Biochemist: The target is a putative secreted protein from Desulfobaculum xiamenense.

Target sequence: MRAASSNAARTTARTMDGSMRKHVLRQSDDGKTVNIALGDELLLHLAENPTTGYGWEFSSPLEATGVSLLYDTFEPPTSRNDGAGGLRILTLRAQKKGQTILKLAYRRPWEREEDTPMRITFTLNIM

Starting minibinder: MSRLEYLEELLDRGESEADPNLRLGIARDPDGIYFYARRRDKETGRSRPILSEKAESEEDFEEKKREFLEELEEVLQ

Predicted complex (target, then binder):
């Protein structure tokens, strides 16, 4: 029996090119440093409640960060009641070696950026 | 299915698989009910707001929803 665990991310067993890994980061991993290899995928599992108008946005354009966005998907909650949230999954690929900082803000389209109630940060070491 | 019916179904759920560049939703807030549309730019990873509409209460919800969907259809043409 294997225990699944990591300092900053969960790793799936499957890779696209035989050496690529997938790393899962959750909102609770805010502030962590993650070691990933060039070409790896990074899956951000972020809680999002569509009934609030908030959504996760990158604080700066991704091309400045060394990662690219592959997919943006949303898994709705099992309940449609107010207060129930779903899961936003942002799938990124590591494109450039080096250390970079990935910042996100939970924002509404009609409100100013400084009014966001929540921000998260991940430090990525792309090797 | 008509274009408006399709947009209404998308509004009920912001599923990116049906339209991965477009996100719609309804947000209930103490000061009102907001209908919103935004589109994520895949190259930058950032969304741009396209449209929003506000209903002051449940009394004008259906009217504002219809106005939002009609305007959204025109914007997306």
């Amino acid at each position: 029996m294997r225990a699944a665990s990591s300092n900053a991310a969960r790793t799936t067993a499957r890779t696209m090119d035989g050496s690529m890994r997938k790393h899962v980061l959750r909102q609770s991993d805010d502030g962590k440093t993650v070691n990933i290899a060039l070409g790896d995928e990074l899956l951000l599992h972020l809680a999002e409640n569509p009934t609030t108008g908030y959504g996760w946005e990158f604080s700066s354009p991704l091309e400045a960060t060394g990662v690219s966005l592959l997919y943006d998907t949303f898994e709705p909650p099992t309940s449609r009641n107010d207060g129930a949230g779903g899961l936003r999954i942002l799938t990124l690929r590591a494109q450039k070696k080096g250390q970079t900082i990935l910042k996100l803000a939970y924002r509404r389209p009609w409100e100013r950026e400084e009014d966001t109630p929540m921000r998260i940060t991940f430090t990525l070491n792309i090797m | 299915m008509s274009r408006l019916e399709y947009l209404e179904e998308l509004l009920d759920r912001g599923e990116s698989e049906a339209d991965p560049n477009l996100r719609l939703g309804i947000a209930r807030d103490p000061d009102g009910i907001y209908f919103y549309a935004r589109r994520r730019d895949k190259e930058t990873g950032r969304s741009r707001p396209i449209l929003s509409e506000k209903a002051e209460s449940e009394e004008d919800f259906e009217e504002k929803k219809r106005e939002f969907l009609e305007e959204l259809e025109e914007v997306l043409q």

All structures and binding outcomes here are computed predictions, and none comes from an assay.

Is the binder mutant G14->N, I26->V, T44->S a gain, a loss or neutral?

Structural biologist: A predicted gain, so it becomes the incumbent, the design to beat. The contacts don't show why. Loop position 14 has no lasting contact, and strand position 26 still grazes target P50 and T51. S44, like the threonine, rests on target P61 and forms a backbone hydrogen bond with target L62.

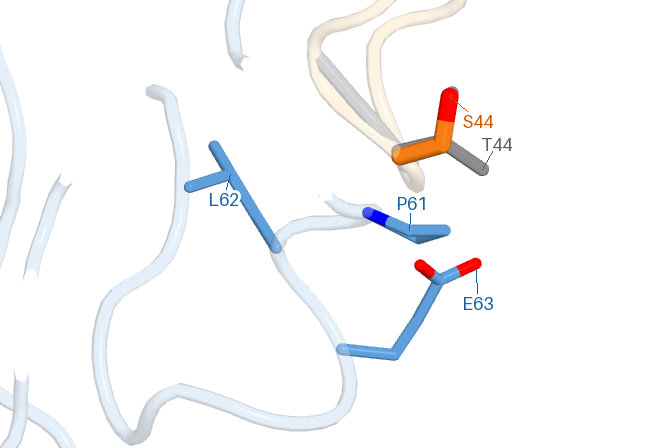
T44->S beside target P61, L62 and E63, with the old side chain gray, the new one orange and target residues blue. Only one of the repeated predictions is pictured each time, with dashes for its possible hydrogen bonds; a bond that most other predictions lack is treated as absent in the text.

Biochemist: What happens to binding with Y34->M, R38->I and G45->W?

Structural biologist: Predicted binding drops sharply, and no reliable pose emerges. In the incumbent's third strand, Y34 lies against target W110, while R38 forms a salt bridge with target E57 and touches target P109. Losing the ring or the charge could hurt, as could putting tryptophan where a glycine skims the target.

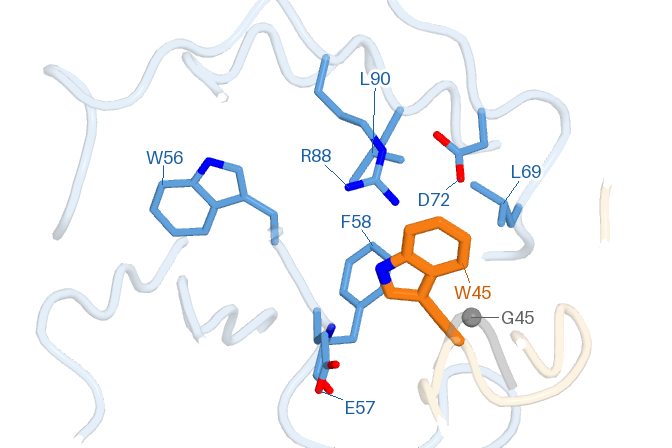
G45->W with target W56, E57, F58 and L69.

Biochemist: Do R23->A and R28->K improve recognition of the target?

Structural biologist: No, predicted recognition worsens, and the pose is uncertain. Both sit in the second strand. Alanine cannot keep R23's salt bridges to target E48 and E57. R28 bonds to target T51 through its backbone, which lysine could also do, so I suspect position 23, though neither is tested alone.

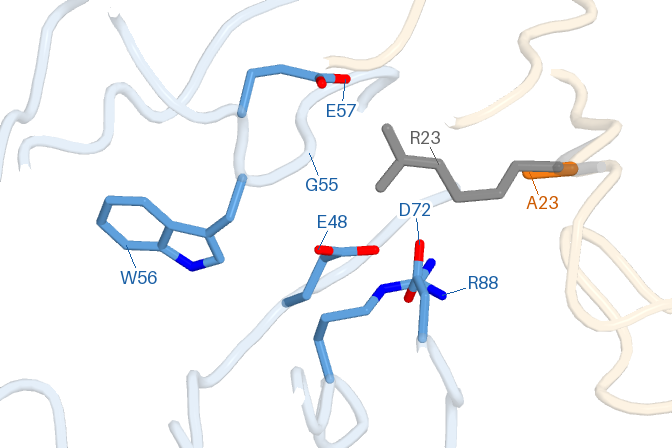
R23->A with target E48, E57 and R88.

Biochemist: Do A27->E and Y36->L make this a better binder?

Structural biologist: No, a far worse one by prediction, with no trustworthy pose. A27 nestles against target T52 and W110, where a larger, charged group may fit badly. Y36, in the neighbouring strand, hydrogen-bonds to the backbone of target P50 and lies on target G53 and W110. Leucine has neither its hydroxyl nor its flat ring.

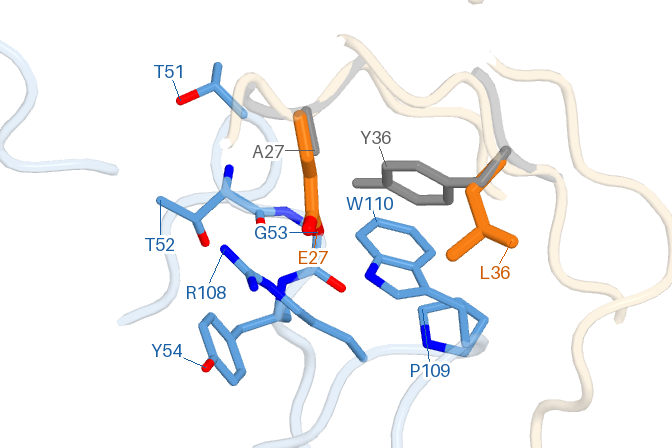
Y36->L and A27->E, laid onto the earlier pose, with target T52, G53 and W110.

Biochemist: Does R23->E, Y36->K, K42->G, E43->K lose or gain affinity?

Structural biologist: It loses a great deal of predicted affinity and cannot be placed reliably. Position 23 turns negative beside its acidic partners, Y36 gives up its ring, and glycine removes the loop side chain resting on target L70. E43->K might relieve repulsion from target E63, but any benefit is hidden.

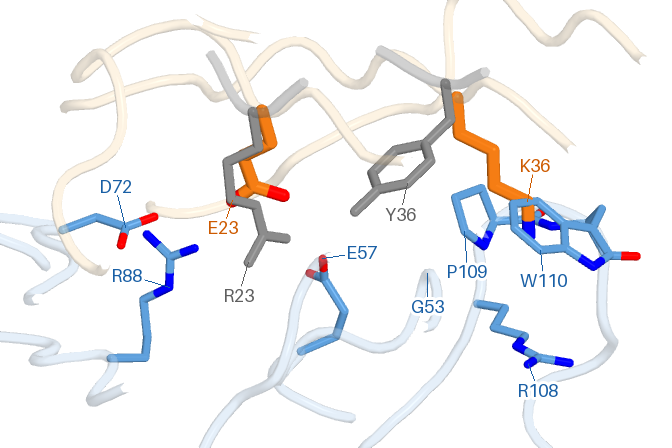
R23->E and Y36->K, laid onto the earlier pose, with target E57, R88 and W110.

Biochemist: Gain, loss or neutral for N21->I with R48->E?

Structural biologist: A predicted gain, and both are carried forward. Neither loop position 21 nor strand position 48 holds a steady contact before or after. New hydrogen bonds appear elsewhere, from binder S16 to target R88 and from binder R46 to the backbone of target S59, so the effect may be indirect.

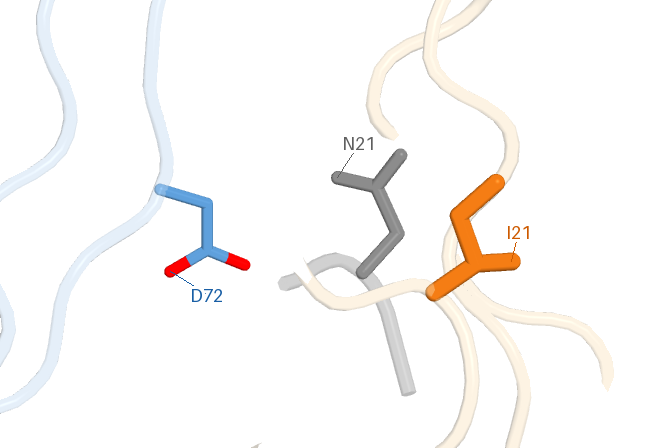
N21->I near target D72.

Biochemist: What does S52->V do to binding?

Structural biologist: Predicted binding increases, making this the incumbent. In the fourth strand, serine just brushes target W110, while valine brushes target P109 too. Valine suits strands and nonpolar neighbours, which may explain the gain, although the contact is light and binder R28 loses its backbone bond to target T51.

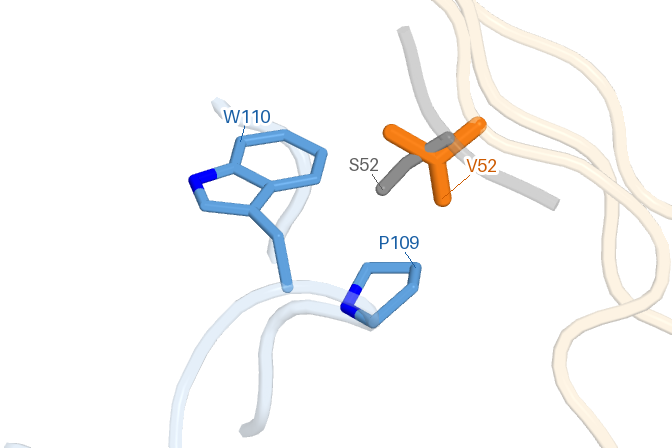
S52->V beside target P109 and W110.

Biochemist: Does Y36->H improve recognition?

Structural biologist: No, predicted recognition worsens. Histidine still lies on target G53 and W110, but loses the hydrogen bond to target P50's backbone and the packing on target P109. This single replacement suggests that a ring is not enough, and that tyrosine's reach and hydroxyl matter.

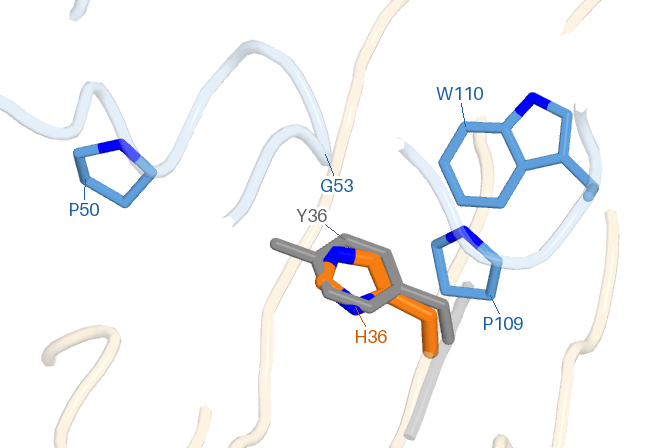
Y36->H with target P50, G53, P109 and W110.

Biochemist: Is R23->M, K42->R, E73->A a better binder?

Structural biologist: No, it is predicted to be worse. M23 gives up the salt bridges to target E48 and E57 and only grazes target D72 and R88. R42 keeps a hydrogen bond to target L70's backbone but loses lysine's packing on target L69 and L70. Helix position 73 makes no lasting contact. Either interface change could be responsible.

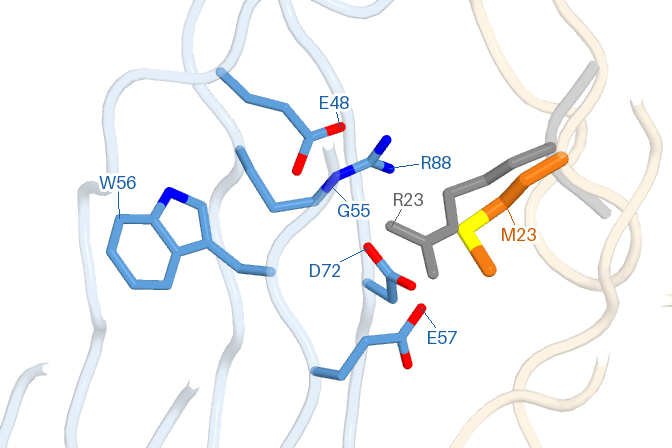
R23->M with target E48, E57, D72 and R88.

Biochemist: Does R23->M, D29->E, S47->T, D60->E lose or gain affinity?

Structural biologist: It gains predicted affinity, and all four stay. M23 now lies against target R88 without arginine's charge repulsion, so the salt bridges at 23 are dispensable here. E29 keeps the salt bridge to target R108 and also packs against it. T47 trades hydrogen bonds with target E57 for packing, and helix position 60 remains out of contact. Binder R40 loses its bridge to target E57. No replacement earns sole credit, but methionine's success casts suspicion on K42->R in the previous mutant.

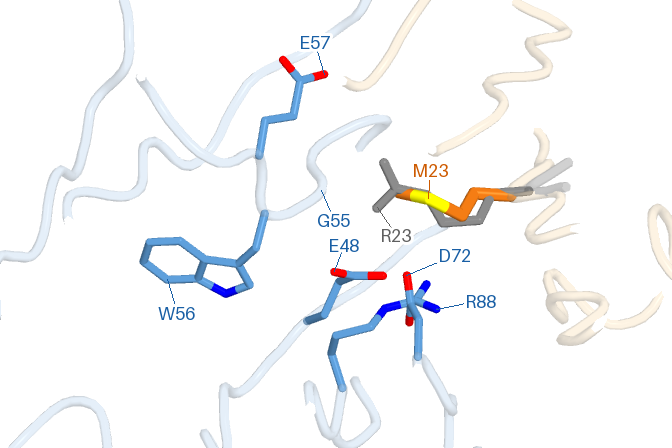
R23->M with target E48, E57, D72 and R88.

Biochemist: How would you label N14->G with E15->G?

Structural biologist: As a predicted gain, and the new incumbent. By now N14 rests on target P50 and T51, and E15 forms a salt bridge with target R80. The glycines give these up and merely skim target P50 and F74. Binder K42 regains packing on target L69 and binder V52 settles onto target P109, though binder E29 packs less on target R108. Perhaps flexibility at the start of the first strand lets the sheet seat better.

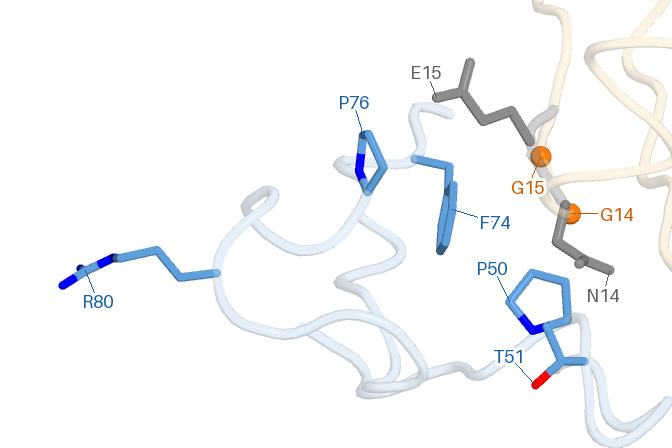
N14->G and E15->G with target P50, T51, F74 and R80.

Biochemist: What happens with I21->D, M23->R, K42->T and V52->S?

Structural biologist: Predicted binding falls steeply, leaving no dependable pose. I21 now rests on target D72, so aspartate would put like charges together, as would arginine at 23 beside target R88. Threonine shortens the side chain lying on target L69 and L70, and serine undoes the valine that helped earlier. All could contribute.

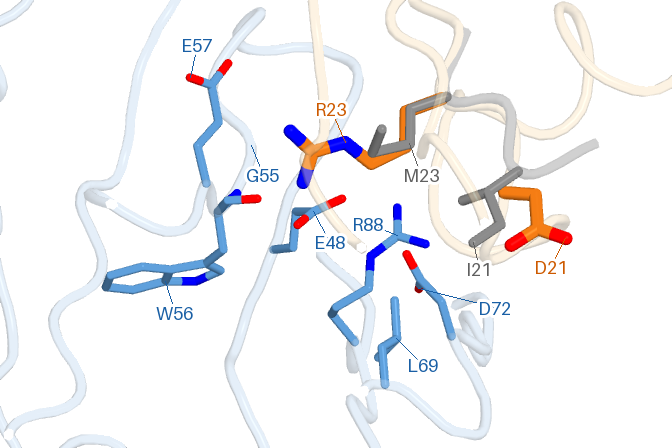
M23->R and I21->D, laid onto the earlier pose, with target E57, D72 and R88.

Biochemist: Do S2->T, R13->N and K42->R improve recognition?

Structural biologist: No, predicted recognition declines. Position 2 has no steady contact, and helix position 13 loses only a glancing one with target T51. R42 again keeps the backbone bond but loses packing on target L69 and L70, suggesting that lysine's slimmer chain fits these leucines better. Binder S16 and V52 also lose some packing.

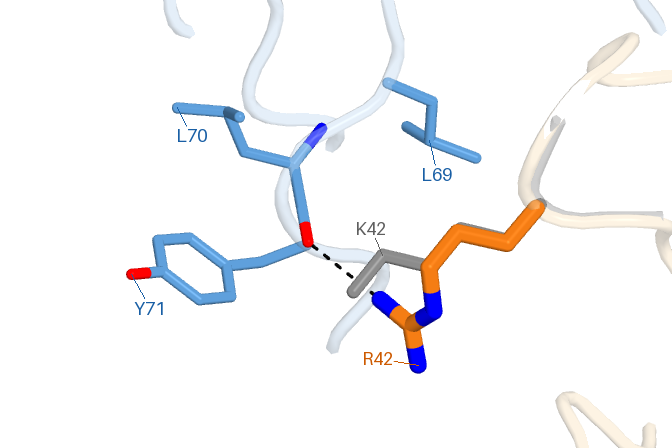
K42->R beside target L69, L70 and Y71.

Biochemist: Do A27->I and E43->G make a better binder?

Structural biologist: No, a much worse one in the prediction. I27 keeps target T52 and W110 and adds target G53, and binder R40 gains packing. But binder S16 loses its contacts with target F74 and R88, and binder M23 leaves target R88. The extra bulk may shift the sheet. Position 43 hardly touches the target, though glycine could loosen its loop.

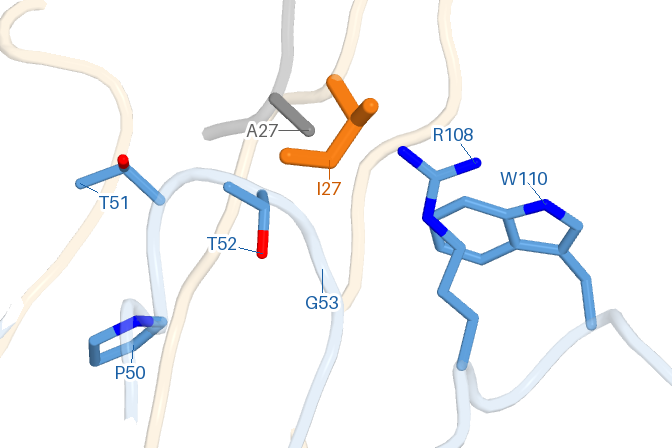
A27->I with target T52, G53 and W110.

Biochemist: Does R38->M with E43->N lose or gain affinity?

Structural biologist: It loses heavily in predicted affinity, with no convincing pose. R38 hydrogen-bonds to the backbones of target G53 and R107, pairs with target E57 and rests on target P109. Methionine could mimic only the packing. E43 merely grazes target L62, so the arginine is the likelier cause.

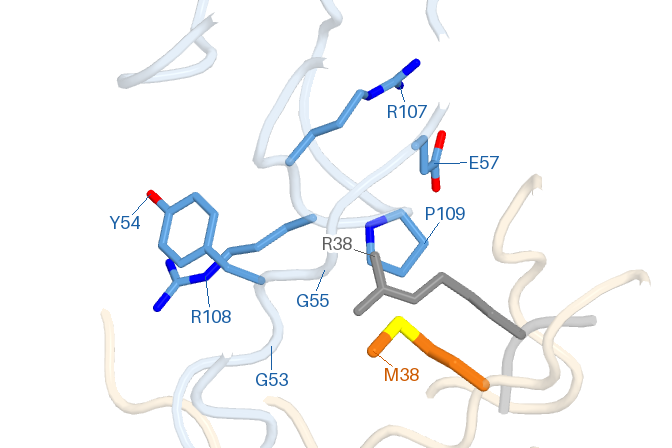
R38->M with target G53, E57, R107 and P109.

Biochemist: Gain, loss or neutral for M23->R, R39->E, K42->R and T47->I?

Structural biologist: A large predicted loss. R23 finds a salt bridge with target D72 but sits near the like-charged target R88. R42 bonds to the backbones of target L69 and L70, again without packing. I47 adds contact with target G55 and a backbone bond to target E57, and position 39 stays clear. Binder E17 gains a bridge to target R88, while binder S16 and I21 lose their contacts. The new polar contacts apparently don't make up for what goes.

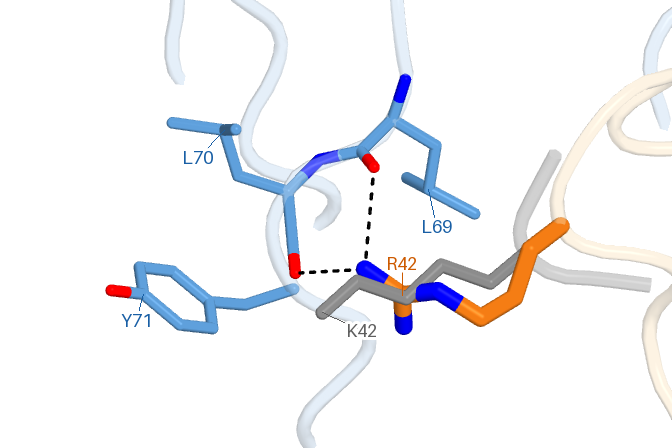
K42->R with target L69, L70 and Y71.

Biochemist: What happens to binding with A27->I and E43->M?

Structural biologist: Predicted binding decreases greatly, and the pose is unresolved. Isoleucine now fares badly with two different residues at the lightly engaged position 43. That points to crowding against target T52 and W110, although every mutant lacking E43 has also lost, so its role remains open.

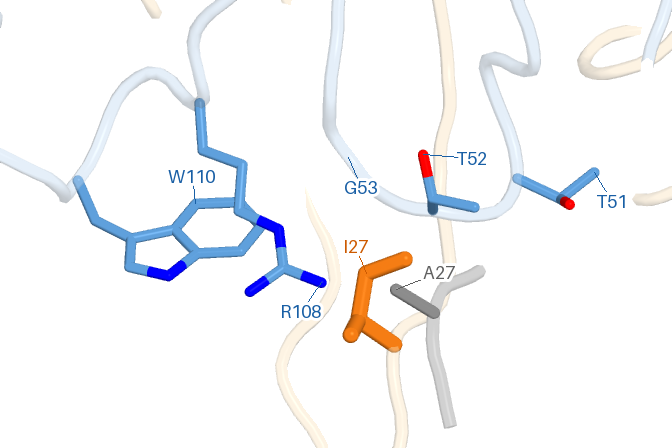
A27->I beside target T52, G53 and W110.

Biochemist: Do R13->N, S16->N and V26->N improve recognition?

Structural biologist: No, predicted recognition is far worse. N13 only skims the target. N16, in the first strand, keeps the hydrogen bond to target R88 but loses serine's packing on target F74. N26 gains backbone bonds with target P50, T52 and G53, while binder V52 leaves target P109. Asparagine favors strands less than valine does, so the sheet may be distorted.

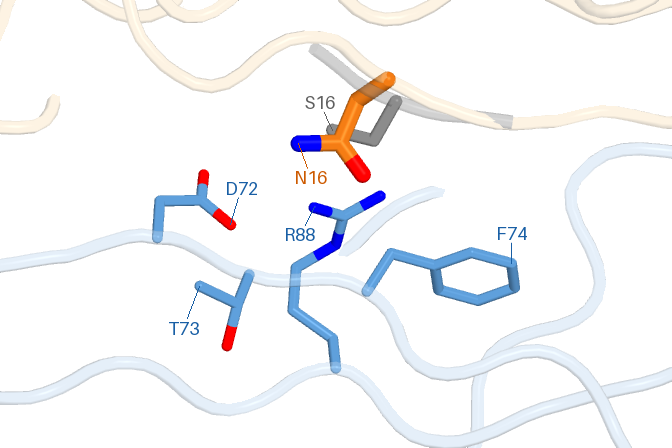
S16->N with target D72, F74 and R88.

Biochemist: Does V26->E make a better binder?

Structural biologist: No, it is predicted to be far worse. Both residues only graze target P50 and T51, so the contacts don't explain it. Isoleucine and valine are tolerated here, while the asparagine and glutamate mutants lose, suggesting that a nonpolar side chain supports the binder's own fold.

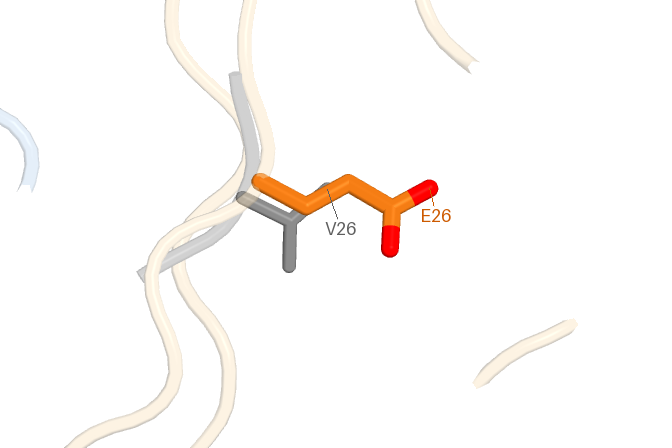
V26->E, with no target residue close enough to be drawn.

Biochemist: Which design is best overall?

Structural biologist: The incumbent that arose from N14->G and E15->G. Relative to the start it carries E15->G, N21->I, R23->M, I26->V, D29->E, T44->S, S47->T, R48->E, S52->V and D60->E, with position 14 back to glycine. It is predicted to bind far better, and its modelled interface is confident.

Final sequence: MSRLEYLEELLDRGGSEADPILMLGVAREPDGIYFYARRRDKESGRTEPILVEKAESEEEFEEKKREFLEELEEVLQ

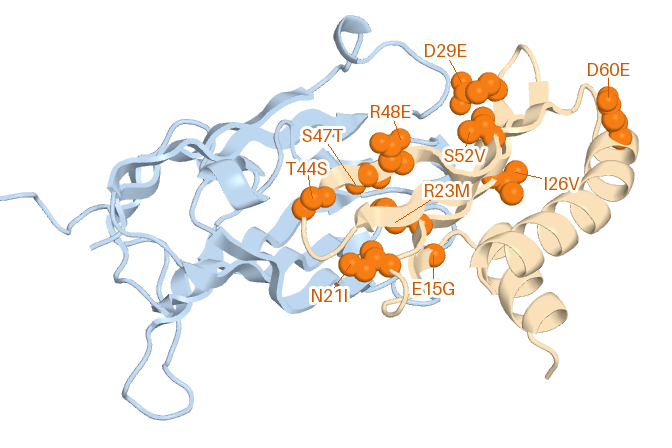
The whole final complex, with the target pale blue, the binder pale orange and side chains that differ from the start as orange spheres.

Biochemist: What does this target want from a binder?

Structural biologist: The predictions favor a sheet that covers target P109 and W110 and the nearby T52 and G53, using binder Y34 and Y36, a small A27 and a nonpolar V52. Tyrosine at 36 and valine at 52 have the most direct support, from single replacements.

They favor charges with partners: binder R38 with target E57 and nearby backbone, binder R40 with target D72, and binder E29 with target R108. Near target R88, the best design uses a small hydrogen-bonding S16 and an uncharged M23, with I21 on target D72. Along the loop and fourth strand, binder K42 lies on target L69 and L70, S44 bonds to target L62's backbone, and T47 rests on target E57. Glycines at binder positions 14 and 15 are favored as a pair.

The predictions argue against bulk at binder position 27, a polar residue at 26, replacing Y36 or R38, and arginine at 42, though much of that evidence comes from combined replacements. An added salt bridge or hydrogen bond is no guarantee of better predicted binding when existing packing is lost.